# Substitutions in a nanobody designed against archaeal ribosomal protein eL30

Target, the large ribosomal subunit protein eL30: MDIDKELRRADRTGEVVLGSKKVLEAIKHGNAKLVLITPNCSDSTTLEINQTTELGKIPTHMYNGTSEDLGLAFGKPFLVSAAAIIDPGNSQILQLGGTISES

Starting nanobody (VHH): EVQLVESGGGLVQPGGSLRLSCAASGSIFIIFIMAWYRQAPGKGRELVAGITSSRKTKYADSVKGRFTISRDNAKNTLYLQMNSLRPEDTAVYYCAFAVEEEDIQEDETYWGQGTLVTVSS

In silico complex, binder last:
């Protein structure tokens, strides 16, 4: 799976929210189906997202790239430290919500 | 104050080449994302190519293999080499720079005024 291509497809054909504040709101409202976090997202923000997704049983995926890479993956000229998939549209992006037990 | 100035646009025949430049002036700590966008008449603005501060690149599918993005961090200058140009590449090309590291809640992006590229058959 080309993750960046599937992210663009979800954005074009479905619904995604960008930025940690909007991600937290989406999790709390029960709208998020998958959350992506970047490795350079701040420790406090990462902790808050993980605690909130754990309570809501929402899969979290660590994006293999920085907030610059994720911003460009969505075709945006700005940094994105976290994103939430609300509606995957025609994308296969929700497959990233696989279990940690794959190891 | 930050100012972005595009140059290199013009009229070219199909199959030709152009090299666009975008220079930043003013006091800037770091530029993170640099990107080229284009807007054809009657259409929305679309990403053409982007490049990160570590020089990782992304291209729109319509330009892969024909366009090359690059940046000179010492000069705060962004380039787009456009080869094998087609009439569908006709658009106003804009550069955009991201200078804020923060997560987005506000669009802190600097945009140029645009440079026209016309590919005439």
């Amino acid at each position: 799976m080309d993750i960046d291509k599937e992210l663009r497809r979800a954005d074009r054909t479905g619904e995604v929210v960008l930025g940690s504040k909007k991600v937290l709101e989406a999790i709390k409202h029960g709208n998020a189906k998958l959350v992506l976090i970047t490795p350079n997202c701040s420790d406090s923000t990462t902790l808050e997202i993980n605690q909130t997704t754990e309570l809501g049983k929402i899969p979290t995926h660590m994006y293999n790239g920085t907030s610059e890479d994720l911003g460009l993956a969505f075709g945006k000229p700005f940094l994105v430290s976290a994103a939430a998939i609300i509606d995957p549209g025609n994308s296969q992006i929700l497959q990233l919500g696989g279990t940690i037990s794959e190891s | 104050e930050v100012q972005l100035v595009e140059s290199g646009g013009g009229l070219v025949q199909p199959g030709g080449s152009l090299r666009l430049s975008c220079a930043a002036s003013g006091s800037i700590f770091i530029i993170f994302i640099m990107a080229w966008y284009r807007q054809a008449p009657g259409k929305g603005r679309e990403l053409v190519a982007g490049i990160t501060s570590s020089r990782k690149t992304k291209y729109a599918d319509s330009v892969k293999g024909r366009f090359t993005i690059s940046r000179d961090n010492a000069k705060n200058t962004l380039y787009l080499q456009m080869n094998s140009l087609r009439p569908e590449d006709t658009a106003v090309y804009y550069c955009a720079f991201a200078v804020e590291e923060e997560d987005i809640q506000e669009d802190e992006t600097y945009w140029g005024q645009g440079t026209l590229v016309t590919v005439s058959s």

None of these nanobodies was made or assayed; all structures and binding effects are predictions. Residues are numbered sequentially along each chain, not by an antibody scheme.

The site centred on a target helix carrying the acidic E68 and D69 and the hydrophobic L72, and on the following loop, G75 to L79. In the starting design, the binder's CDR2 faced the helix, while CDR1 spanned helix and loop. Binder Y37, A96, T109 and W111 gathered around target P77, and binder D103 reached target G19, S20 and S81. Each variant was built from the best design so far, the incumbent, and compared with it.

## T52S

Binder T52, in CDR2, rested against target E68. Replacing it with serine was predicted to be harmful. The variant had no reliable bound position in the model. Serine keeps the hydroxyl of threonine but lacks its methyl group, which may have helped fill the space beside the helix.

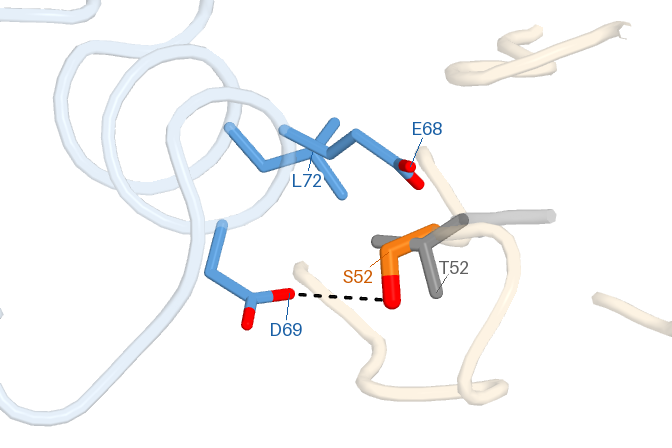
T52S beside target E68, D69 and L72, with the old side chain in gray, the new one in orange and target residues in blue. In every panel, a dashed line is a polar contact in that particular model; only those that persist from model to model count as bonds in the text.

## A98D

Aspartate replaced binder A98, a CDR3 residue that grazed target P77, F78 and L79. Predicted affinity was much lower. The complex could not be modelled with confidence, plausibly because a carboxylate would have to shed water against these nonpolar side chains with no opposite charge to compensate.

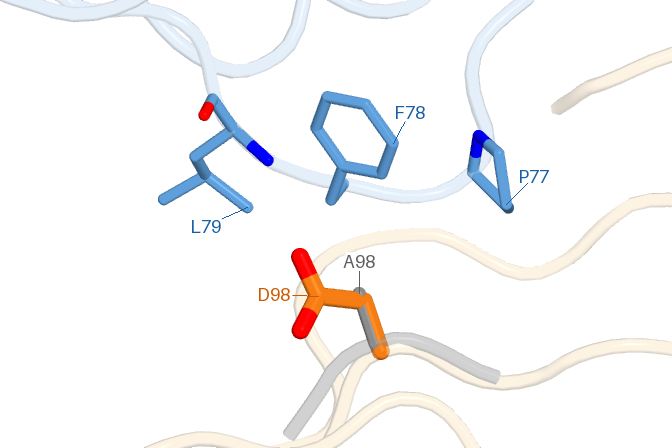
A98D laid onto the earlier design's pose, with target P77, F78 and L79.

## K56S

Binder K56, in CDR2, formed a salt bridge with target D69 and was changed to serine. The variant was more likely to bind, by the model, and became the incumbent. S56 kept the same partner through a hydrogen bond. An exposed salt bridge often contributes little, and a short side chain may have engaged D69 at less cost than holding a flexible lysine in place.

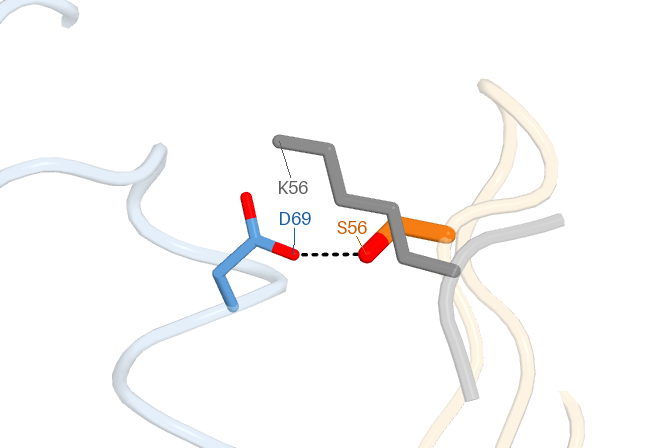
K56S with target D69.

## A98L

Binder A98, in marginal contact with target P77, F78 and L79, was next replaced with leucine. The substitution was predicted to be helpful and was carried forward with K56S. L98 lay against target F78 and L79. Elsewhere, binder T52 gained contact with target D69, while binder F32 and I33 lost theirs with target L79. Together with the aspartate result, this suggested that the loop favored a nonpolar side chain long enough to reach it.

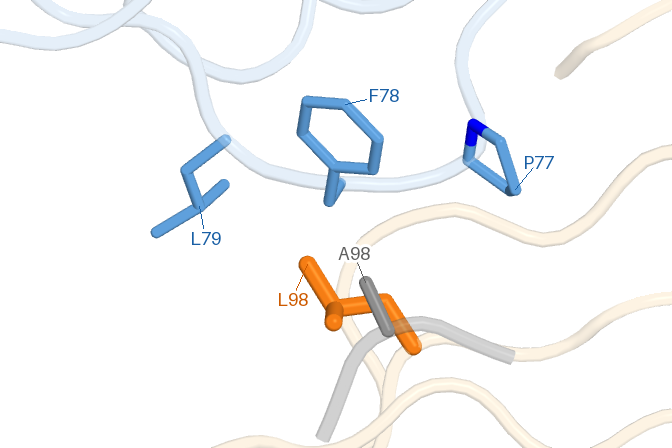
A98L beside target P77, F78 and L79.

## S53Y

Tyrosine was introduced at binder S53, a CDR2 residue that hydrogen-bonded to target E68 through both backbone and side chain. By the model, this variant was far less likely to bind. No dependable arrangement of the complex emerged. The tyrosine hydroxyl sits much farther from the backbone and probably could not reproduce the close hold on the glutamate.

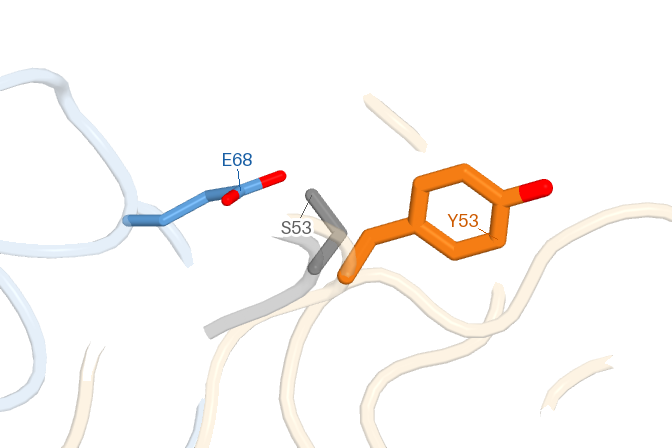
S53Y with target E68.

## T52G

Binder T52, now touching target E68 and D69, was changed to glycine. This was predicted to be very harmful, and the binder's placement became uncertain. Glycine removes the side chain and loosens the backbone. As with serine, lost packing against the helix was a likely cause.

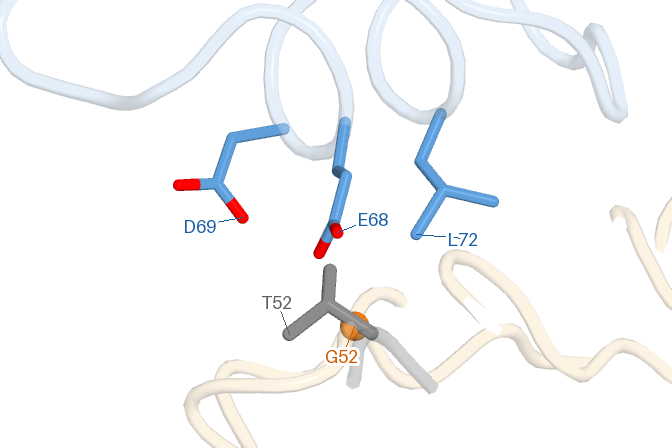
T52G near target E68, D69 and L72.

## S53G

Glycine was also tried at binder S53, the hydrogen-bonding partner of target E68. Predicted affinity fell sharply, and the model gave no trustworthy complex. Since both glycine and tyrosine fared poorly, crowding alone could not explain the position's behavior. The more likely requirement was a hydroxyl held close to the backbone.

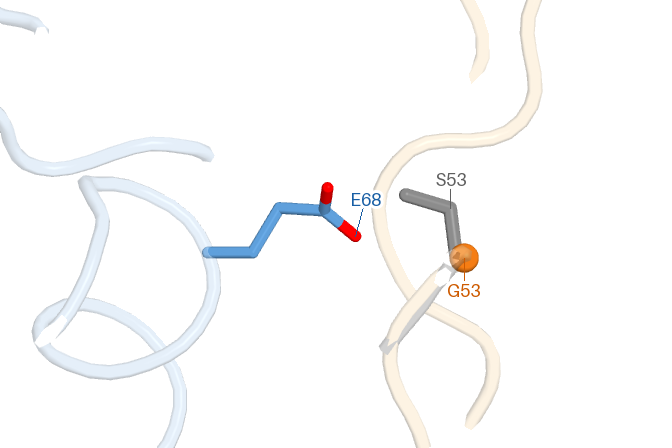
S53G superimposed on the earlier design's pose, with target E68.

## A96S

Binder A96, at the base of CDR3, sat against target P77 and was replaced with serine. Modelled affinity was much lower. S96 made only glancing contact with the proline. The added hydroxyl may have been poorly accommodated in the largely nonpolar cluster around that ring, although the modest change in contact did not fully explain so large an effect.

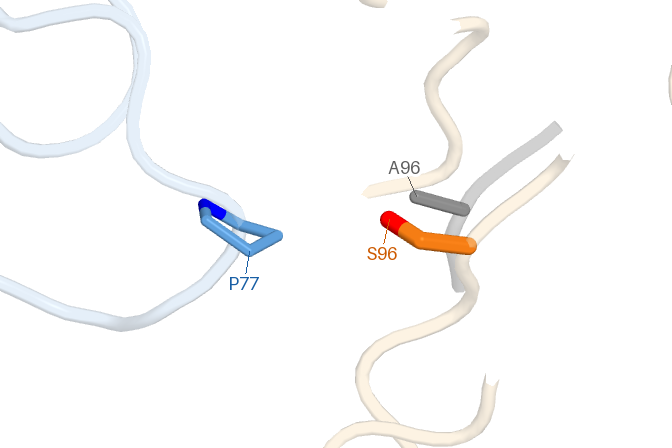
A96S beside target P77.

## I51P

Proline replaced binder I51, a CDR2 residue that only brushed target L72. The substitution was predicted to be strongly harmful and left the binding mode unresolved. So slight a contact was unlikely to account for this. Proline lacks an amide hydrogen and restricts the backbone, so it may have distorted the strand leading to binder T52 and S53.

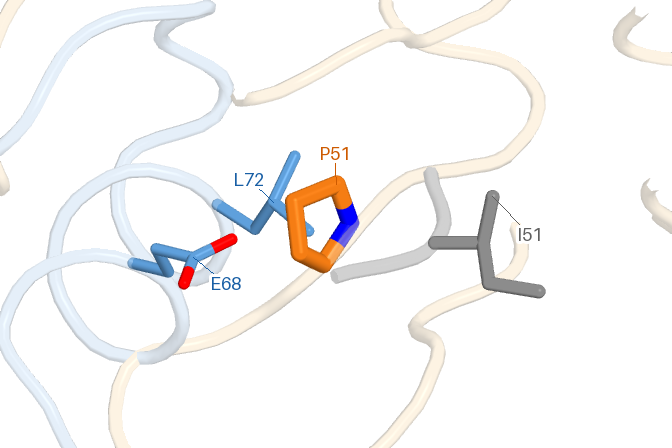
I51P laid onto the earlier design's pose, with target E68 and L72.

## R55G

Binder R55, in CDR2, had no persistent contact with the target and was changed to glycine. The change was predicted to be harmless but offered no clear gain, so the incumbent kept arginine. G55 likewise found no regular partner, consistent with a position that contributed little to the interface.

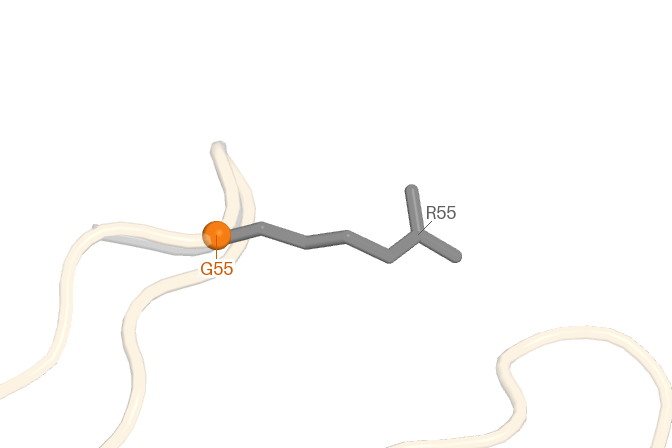
R55G, with no target residue near enough to be drawn.

## T52Y

Binder T52, lying against target E68 and D69, was enlarged to tyrosine. The model rated this variant much less likely to bind and could not place it reliably. The ring was probably too large for the space beside the helix. With serine and glycine also disfavored, the position appeared to need a side chain of about threonine's size and shape.

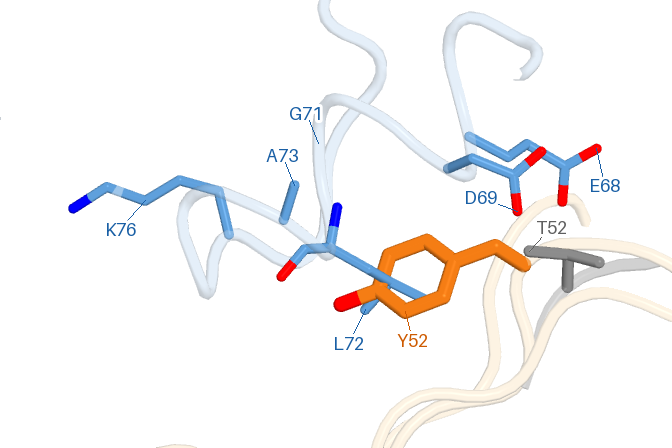
T52Y overlaid on the earlier design's pose, with target E68, D69, G71, L72, A73 and K76.

## G50V

Valine was placed at binder G50, a CDR2 residue in faint contact with target L72. Predicted affinity was far lower, with no well-defined complex. Although a nearby leucine would ordinarily suit a hydrophobic partner, there may have been no room for a branched side chain.

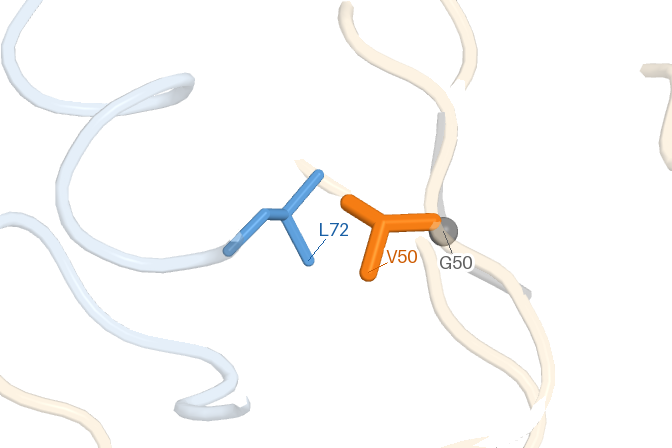
G50V laid onto the earlier design's pose, with target L72.

## G50E

The same binder glycine, next to target L72, was changed to glutamate. This was predicted to be very harmful, and the bound orientation was again uncertain. Lack of space would explain both substitutions at this position. Glutamate may also have been repelled by target E68 and D69.

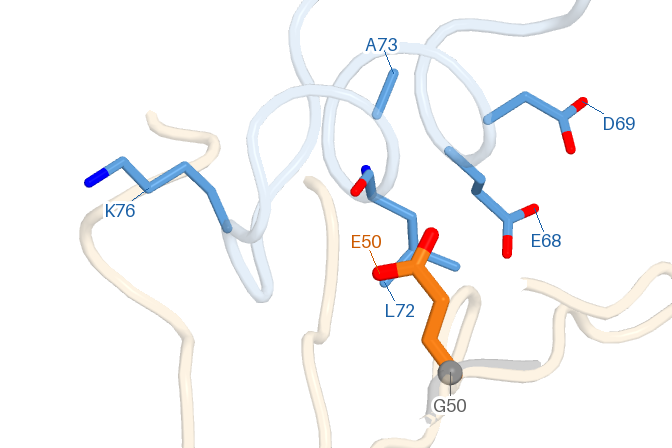
G50E superimposed on the earlier design's pose, with target E68, D69, L72, A73 and K76.

## I33F

Binder I33, in CDR1, touched target E68 and L72 on the helix and P77 and F78 on the loop. With phenylalanine in its place, the design was far less likely to bind, by the model. No new contacts could be assigned with confidence. Isoleucine appeared to fit the junction of helix and loop, where a larger, flat ring could have held the surfaces apart.

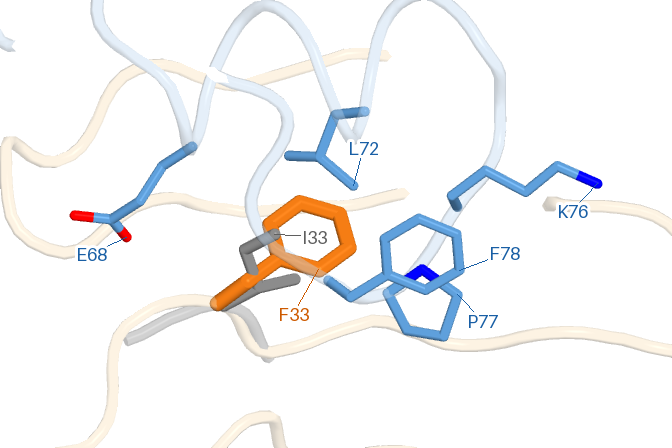
I33F overlaid on the earlier design's pose, with target E68, L72, K76, P77 and F78.

## S56F

Phenylalanine replaced binder S56, which hydrogen-bonded to target D69. Computed affinity dropped steeply, and the model did not settle on a bound structure. Lysine and serine had each offered the aspartate a polar partner, whereas phenylalanine presumably set a bulky, nonpolar ring beside its charge.

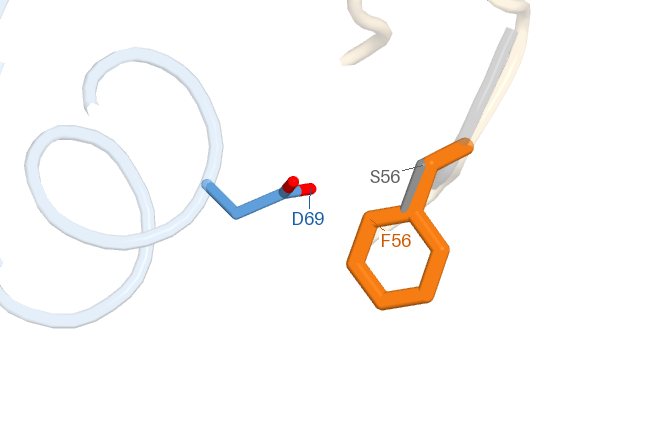
S56F laid onto the earlier design's pose, with target D69.

## D107W

Binder D107, in CDR3, lightly touched target L79 and was changed to tryptophan. Predicted affinity was essentially unchanged, and the substitution was not retained. W107 did rest against L79, so an added contact was not enough in itself. Any benefit may have been offset by leaving part of the large ring exposed.

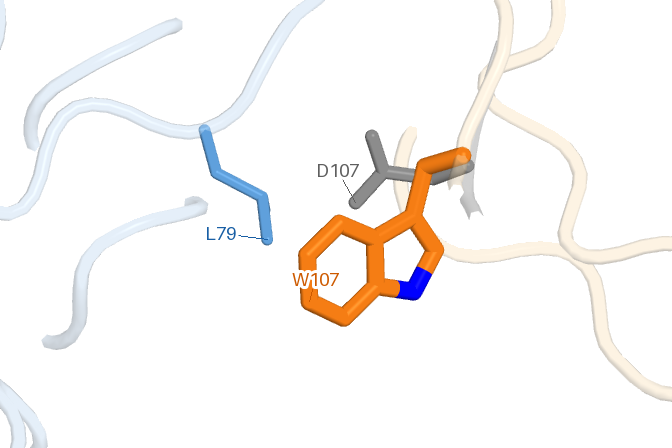
D107W with target L79.

## K58H

In the incumbent, binder K58 of CDR2 formed a salt bridge with target D4 and lay along target L72 and A73. Its replacement with histidine was predicted to be helpful, and the variant became the incumbent. H58 gave up D4 and A73, stayed against L72, and met target D69 through both packing and a hydrogen bond. The compact, polar ring may have suited this mixed acidic and hydrophobic face better than a flexible lysine.

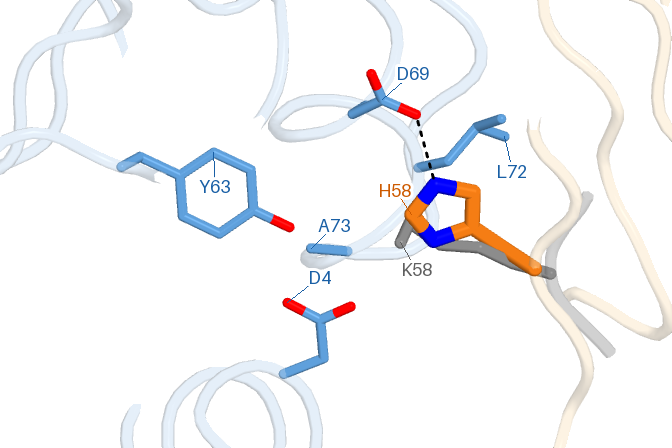
K58H among target D4, Y63, D69, L72 and A73.

## K56S/K58H/A98L

The best design overall carried K56S/K58H/A98L: EVQLVESGGGLVQPGGSLRLSCAASGSIFIIFIMAWYRQAPGKGRELVAGITSSRSTHYADSVKGRFTISRDNAKNTLYLQMNSLRPEDTAVYYCAFLVEEEDIQEDETYWGQGTLVTVSS

By the model, it was much more likely to bind than the starting nanobody, and its interface was predicted with confidence. Beyond the substituted positions, binder L47 touched target L72 and G75, binder D61 formed a salt bridge with target R8, and binder T109 hydrogen-bonded to the backbone of target P77. The initial contacts of binder D103 were no longer evident. These shifts could not be assigned to any one substitution.

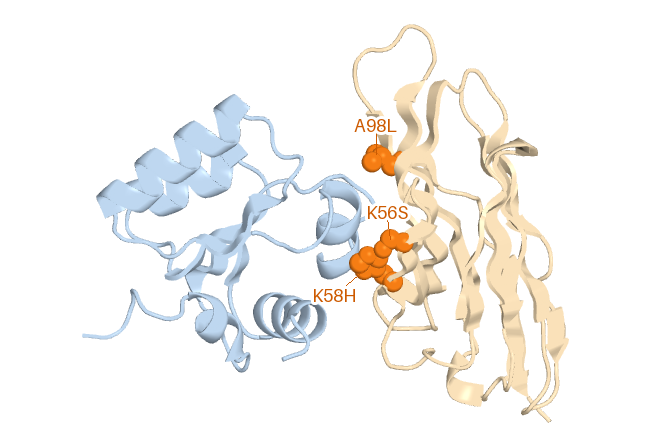
The whole final complex, with the target in pale blue, the binder in pale orange and the K56S/K58H/A98L side chains as orange spheres.

## What the predictions favored against eL30

At the target helix, the predictions favored compact polar side chains in the binder's CDR2: threonine at 52 against E68 and D69, serine at 53 to hydrogen-bond with E68, and serine at 56 and histidine at 58 to hydrogen-bond with D69. Although this surface is acidic, the latter two were preferred to lysines that formed salt bridges.

At the target loop, they favored nonpolar binder residues matched to the available space: isoleucine at 33 between helix and loop, alanine at 96 against P77, and leucine at 98 against F78 and L79. Binder Y37, T109 and W111 completed the surroundings of target P77 but were never varied.

The binder changes to avoid, by the model, were aromatic bulk at 33, 52, 53 or 56, trimming of T52 or S53, a hydroxyl at 96, a negative charge at 98, proline at 51, and valine or glutamate in place of G50. At the margins, removing the side chain at 55 or adding a hydrophobic contact at 107 made little predicted difference.